How can a small protein grip a surface where oily and charged groups lie side by side? This site on a rhodanese-like domain-containing protein from Periweissella beninensis is built largely from loops, and mixes aromatic rings with acidic, basic and neutral polar side chains. Our candidate is a 72-residue minibinder. Nothing here is measured: both the structures and the outcomes are computed predictions.

Target sequence: MNMQKKYPSARKNINNNLTPQAIAQSIVSKNSPYFLIDIRKIPDEQHVKYIKSAHSIPRSELRALLPQFDKQKIYIICDWCAGSLASRKAIVTLLDAGLDAHELPGGVDVWYQMNLPTDS

Starting binder: MTLLEKLAEEFAGIPEALRSILKKIVEEGGDKSDEEALEYIKEKAEEIEDEKLYDQLQYFRHVYKQLIKENQ

Co-folded model of the target and the binder:
């Protein structure tokens, strides 16, 4: 059931409330509707801290994995920074597949600046 | 030598395309503060269409940002 299509203002309110803090609070629960995708390809010899619970799927690999994506999830695309061409391309790829996809506001940069949860 | 210059030298053994970009950033960033240089690098990364090169420059920016923090 897609209540968002029947109630455009309700869908807009959900999108307008998407913040790093709200996502962080949600992902620590077992019932989070969010599925975080880190699209960065980190150099093989290097390591970074990842956003807690994020799934590492470089943007070039997304299309091959689309058949496995749960249509009930809200996908959050995480790149180094907000507004990147890379994240826009990833979002369009998911939207074209009928998935609900949004950019992480502020990208990984802001997540780290706010000291929100990460995994090593 | 500035922190930017030192870090760019450590990355110099990498693909020629990245080395060329870093050399240009160092030349153009010589009068910039560390924070201004970080913003400049971010802007340059968004001009890169090659995905591997984009992530490599963004990783350089990430390390530079950490080093600035550690030196303050």
């Amino acid at each position: 059931m897609n209540m968002q299509k029947k109630y455009p203002s309700a869908r807009k309110n959900i999108n307008n409330n998407l913040t790093p803090q709200a996502i962080a609070q949600s992902i620590v629960s077992k019932n989070s509707p969010y599925f975080l995708i880190d699209i960065r390809k980190i150099p093989d010899e290097q390591h970074v801290k990842y956003i807690k619970s994020a799934h590492s799927i470089p943007r070039s690999e997304l299309r091959a994995l689309l058949p496995q994506f749960d249509k009930q999830k809200i996908y959050i695309i995480c790149d180094w920074c907000a507004g990147s061409l890379a994240s826009r391309k990833a979002i369009v790829t998911l939207l074209d597949a009928g998935l609900d996809a949004h950019e992480l506001p502020g990208g990984v940069d802001v997540w780290y600046q706010m000291n929100l949860p990460t995994d090593s | 030598m500035t922190l930017l210059e030192k870090l760019a030298e450590e990355f110099a053994g990498i693909p020629e395309a990245l080395r060329s970009i870093l050399k240009k950033i160092v030349e153009e960033g010589g009068d910039k503060s560390d924070e201004e240089a970080l913003e400049y690098i971010k802007e340059k990364a968004e001009e890169i269409e090659d995905e591997k090169l984009y992530d490599q420059l963004q990783y350089f920016r990430h390390v530079y940002k950490q080093l600035i923090k550690e030196n303050q």

Each design is made from, and compared with, the best so far, called the reference. Residues belong to the binder unless marked as the target's.

## Design 1

Q: We substitute Q to E at position 56, a helix 4 residue with no steady target contact. Is binding predicted to suffer?

A: Yes, it is. E56 only grazes target P43, so contacts do not explain the loss. The starting binder remains the reference.

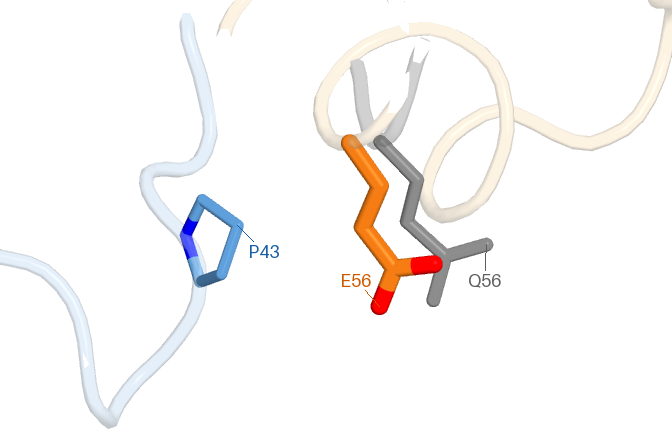
Q to E at position 56 near target P43, with the old side chain gray, the new one orange and target residues blue. Here and below, any dashes link polar atoms that lie close in one sampled model; a bond that most other predictions lack is treated as absent in the text.

## Design 2

Q: We pair Y to F at position 59 with K to Q at position 65. In helix 4, Y59 rests against target Q46, V48 and W80, while K65 brushes target D109 and Q113. Is this a predicted improvement?

A: No, it is a large step backward, with no reliable pose. The tyrosine hydroxyl or the lysine charge may matter, but we cannot separate them.

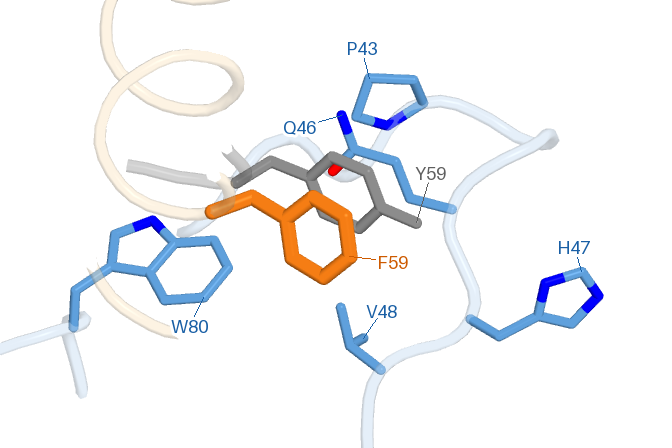
Y to F at position 59, with target Q46, V48 and W80.

## Design 3

Q: We substitute P to Y at position 15, a loop residue without lasting target contact. Is predicted binding improved or set back?

A: Improved, and this becomes the reference. Y15 lies against target P43 and hydrogen-bonds to target Q46. The longer side chain probably bridges a gap that proline cannot.

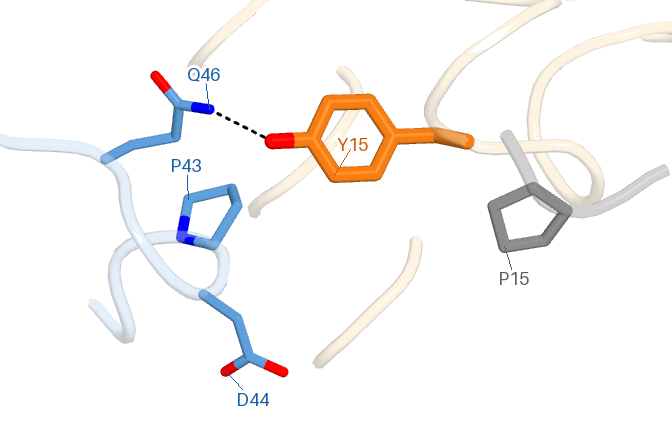
P to Y at position 15 near target P43, D44 and Q46, with the old binder overlaid on the new pose.

## Design 4

Q: Q58, in helix 4, leans on target W80. Does Q to M at position 58 impair predicted binding?

A: Yes, severely, and no dependable pose emerges. Methionine often suits aromatic neighbours, so the loss suggests that glutamine's polarity or shape matters here.

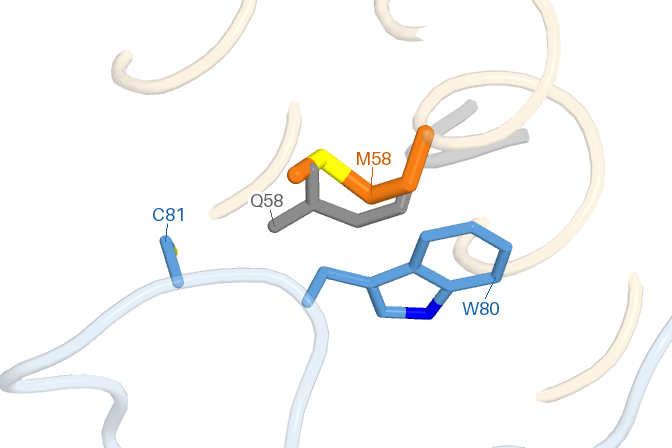
Q to M at position 58, overlaid on the reference pose near target W80 and C81.

## Design 5

Q: Y15 contacts target P43 and Q46. Does Y to Q at position 15 improve on the reference?

A: No, predicted binding falls sharply and the binder's placement becomes uncertain. Glutamine can hydrogen-bond too, but presumably lacks the ring's reach and broad surface.

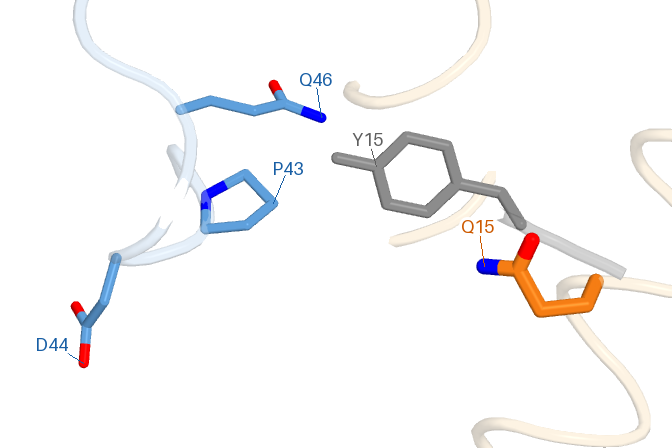
Y to Q at position 15, with target P43, D44 and Q46.

## Design 6

Q: We combine Q to W at position 58 with R to H at position 61. Q58 touches target W80, and R61, a turn along the helix, forms a salt bridge with target D109. Improvement or regression?

A: A large predicted regression. W58 meets target W80 and C81, but H61 has no steady partner. E51 gains contacts with target R59 and K89, while Y15, K42 and E46 lose packing. Both the added bulk and the missing bridge to target D109 could contribute.

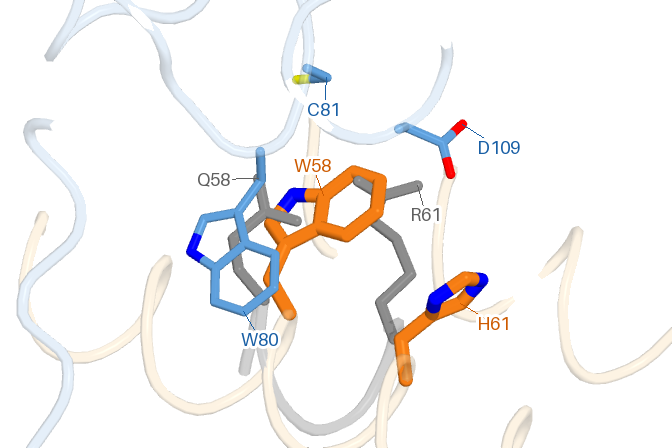
Q to W at position 58 and R to H at position 61, with target W80, C81 and D109.

## Design 7

Q: Next come D to N at position 55 and Q to N at position 56. D55, in helix 4, lies against target K41, hydrogen-bonds to its backbone and to target W80, and sits near target D79. Q56 now grazes target P43. Is predicted binding impaired?

A: No, it improves greatly, and both substitutions join Y15 in the reference. N55 keeps those hydrogen bonds and adds packing against target R40, while N56 hydrogen-bonds to target Q46. E51 gains contact with target K41 and the backbone of target R59, although Y15 leaves target P43 and Y59 loses a hydrogen bond to target Q46. The neutral amide at 55 plausibly relieves repulsion from target D79.

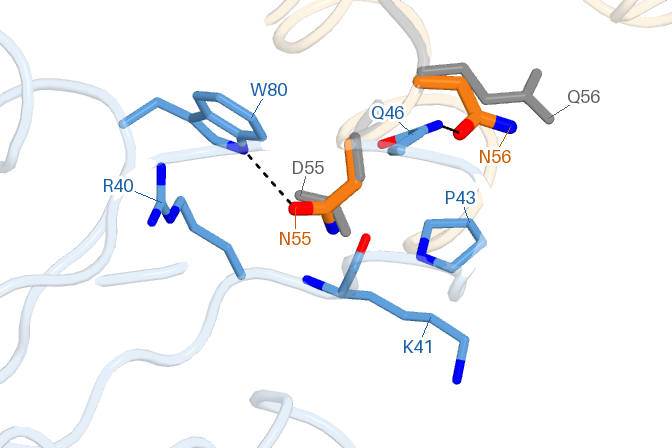
D to N at position 55 and Q to N at position 56, with target R40, K41, Q46 and W80.

## Design 8

Q: N55 engages target R40, K41 and W80. Is N to D at position 55, with N56 retained, an improvement?

A: No, it is a large step backward in predicted binding. D55 still hydrogen-bonds to target K41 and W80, but brings negative charge back beside target D79. The pose shifts, and E51 and N56 lose their recently gained contacts. This isolates the value of N55, with charge repulsion the likely explanation.

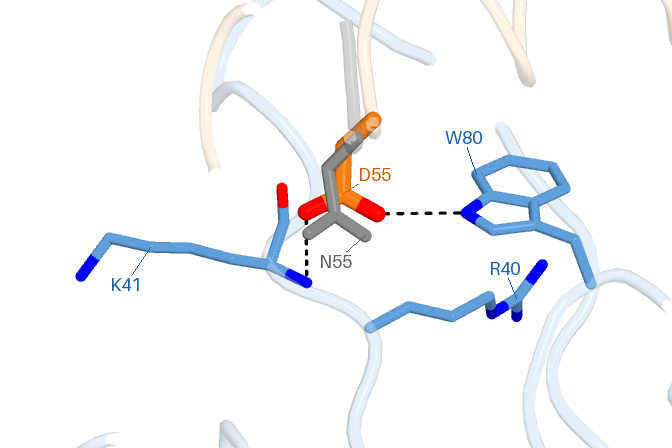
N to D at position 55, with target R40, K41 and W80.

## Design 9

Q: We try Q to M at position 58 with Y to H at position 59. Both original residues press against target W80. Does predicted binding improve or regress?

A: It regresses badly, leaving no trustworthy pose. M58 already fares poorly alone in an earlier background, so histidine's share is unknown.

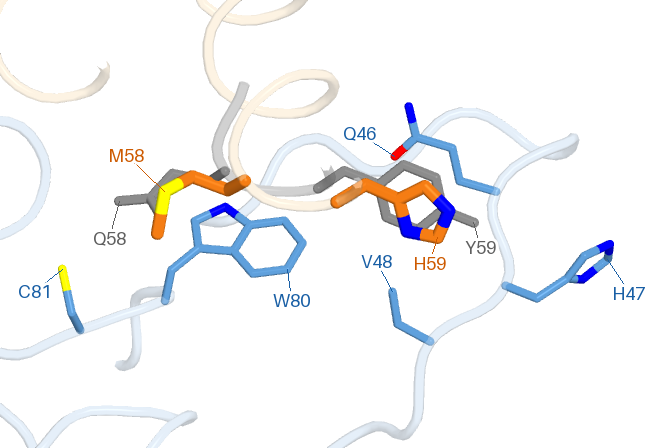
Q to M at position 58 and Y to H at position 59, overlaid on the reference pose near target V48 and W80.

## Design 10

Q: Take Y to Q at position 54 and Y to N at position 59. Both helix 4 rings touch target W80, and Y54 also hydrogen-bonds to target D79. Is binding expected to suffer?

A: Yes, heavily, and the binder cannot be placed with confidence. Small amides probably cannot replace the aromatic surface around the target's tryptophan.

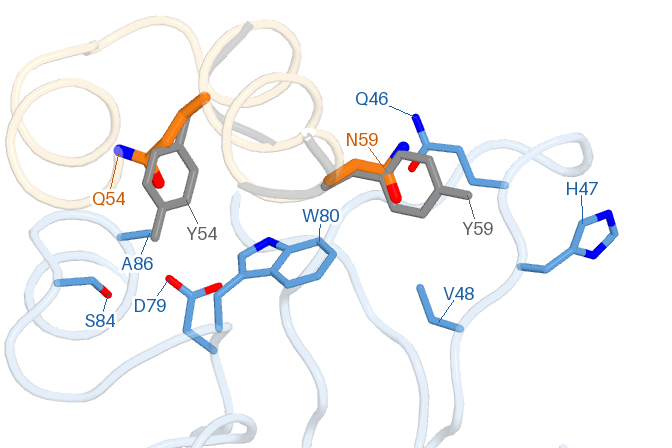
Y to Q at position 54 and Y to N at position 59, overlaid on the reference pose near target V48, D79 and W80.

## Design 11

Q: Loop residue E49 only skims target L85 and K89. Is E to S at position 49 an improvement?

A: No, predicted binding is far worse. S49 has no steady target contact, and Y15 gains packing against target Q46. These changes hardly explain the drop, though longer-range attraction to target K89 may be lost.

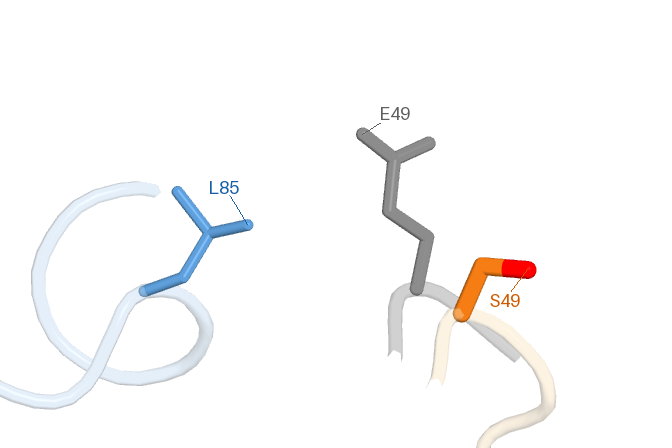
E to S at position 49, with target L85.

## Design 12

Q: We pair N to Y at position 55 with Y to W at position 59. N55 sits among target R40, K41 and W80, and Y59 against target Q46, V48 and W80. Improvement or regression?

A: A steep predicted regression, without a reliable pose. Larger rings may crowd these loops, and N55's hydrogen bonds are probably sacrificed.

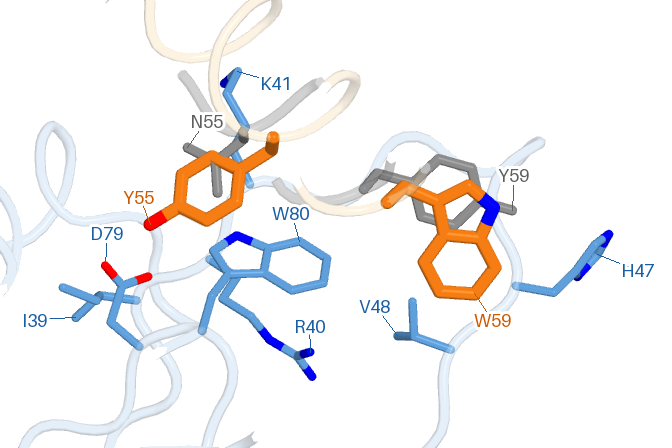
N to Y at position 55 and Y to W at position 59, overlaid on the reference pose near target K41, V48 and W80.

## Design 13

Q: Y54 lies against target D79 and W80, hydrogen-bonding to the former. Does Y to K at position 54 impair predicted binding?

A: Yes, greatly, and the pose is uncertain. Lysine could pair with target D79, but opposite charge apparently cannot replace the ring and its hydroxyl.

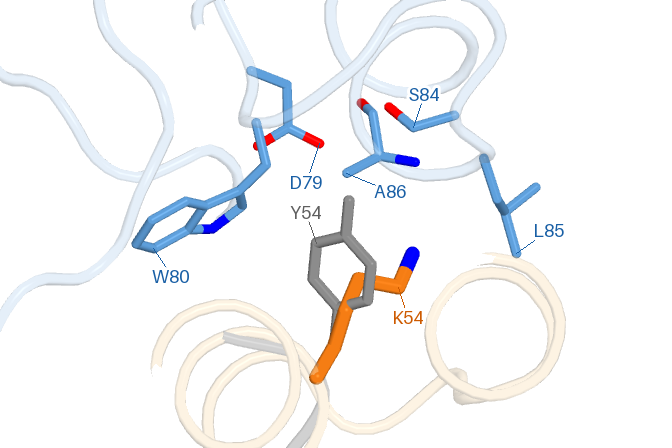
Y to K at position 54, overlaid on the reference pose near target D79 and W80.

## Design 14

Q: E46, in helix 3, touches target S84 and hydrogen-bonds to the backbone of target L85. Is E to G at position 46 an improvement?

A: No, predicted binding is on par, and the reference keeps E46. G46 makes no steady target contact, which suggests that the glutamate's interactions bring little net benefit.

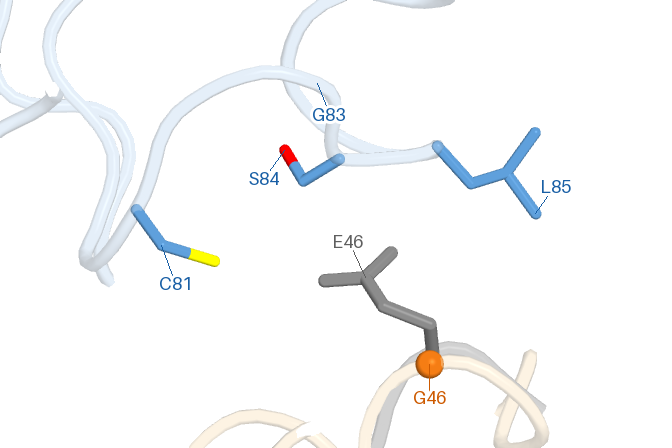
E to G at position 46, with target S84 and L85.

## Design 15

Q: We combine E to L at position 51 with Y to L at position 59. E51, in helix 4, touches target K41 and hydrogen-bonds to target R59 and S60. Y59 meets target Q46, V48 and W80. Improvement or regression?

A: A large predicted regression, with no convincing pose. Leucine's side chain offers neither hydrogen bonds nor a flat ring, and either loss could be responsible.

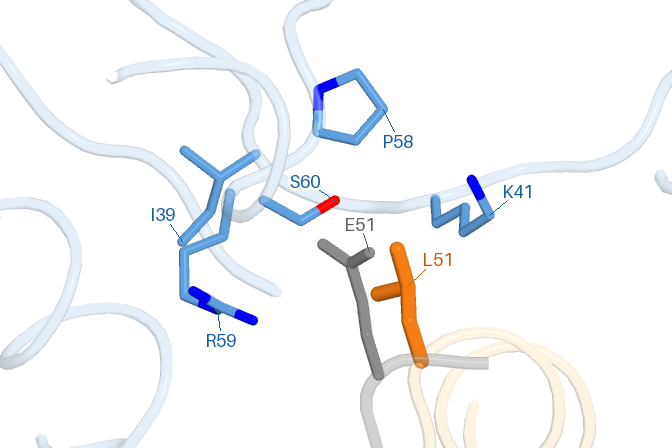
E to L at position 51, overlaid on the reference pose near target K41, R59 and S60.

## Design 16

Q: Consider N to W at position 55 with N to Y at position 56. N55 hydrogen-bonds to target K41 and W80, and N56 to target Q46. Is predicted binding impaired?

A: Yes, severely, and the placement is unresolved. Bulky rings probably fit poorly where compact amides make close polar contacts.

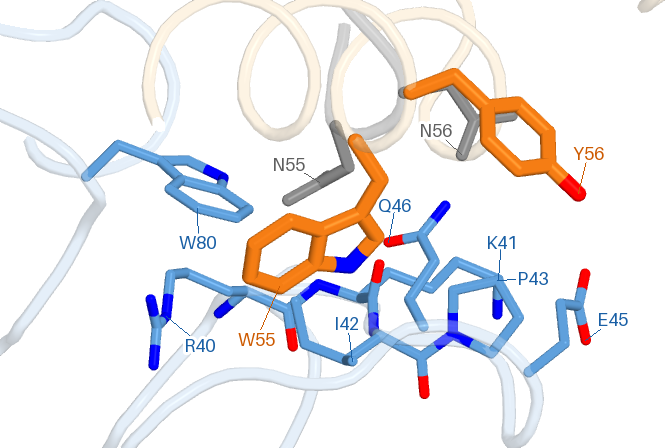
N to W at position 55 and N to Y at position 56, overlaid on the reference pose near target K41, Q46 and W80.

## Design 17

Q: We try Y to S at position 15 with Q to F at position 58. Y15 hydrogen-bonds to target Q46, and Q58 rests on target W80. Is this an improvement?

A: No, it is a large predicted step backward, lacking a dependable pose. Serine may be too short and phenylalanine too bulky or nonpolar, but their effects are entangled.

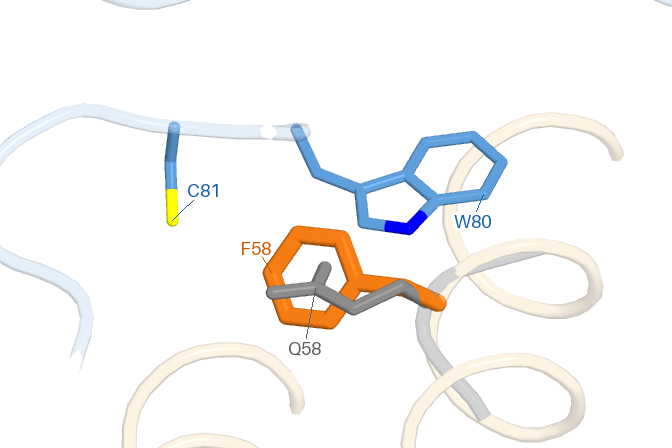
Q to F at position 58, overlaid on the reference pose near target W80 and C81.

## What the target asks of a binder

Design 7 is the best overall, with predicted binding far better than at the start. It carries P to Y at position 15, D to N at position 55 and Q to N at position 56.

Final binder: MTLLEKLAEEFAGIYEALRSILKKIVEEGGDKSDEEALEYIKEKAEEIEDEKLYNNLQYFRHVYKQLIKENQ

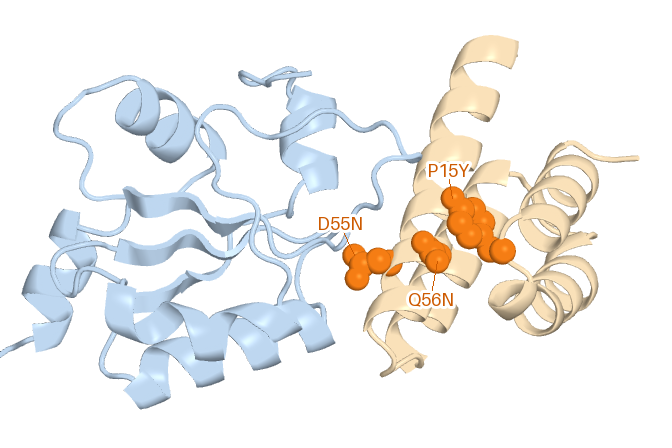
The final complex, with the target pale blue, the binder pale orange and side chains that differ from the start as orange spheres.

The predictions favor a helix that surrounds target W80 with Y54, N55, Q58, Y59 and H62. Position 55 gives the clearest lesson: use a small, neutral amide that hydrogen-bonds without placing negative charge beside target D79. Single substitutions also support tyrosine at 15 and 54, glutamine at 58 and, for unclear reasons, glutamate at 49. Tyrosine looks preferable at 59, although it is only ever replaced alongside another residue.

Around this core, the modelled interface has E51 hydrogen-bonding to target R59 and S60, N56 reaching target Q46, and R61 and K65 pairing with target D109, though their individual worth is not established. Position 46 appears more tolerant. The predictions argue against acidic side chains at 55 or 56, bulky rings at 55, 56 or 58 (tried only in pairs), methionine at 58, and trading away the interface tyrosines.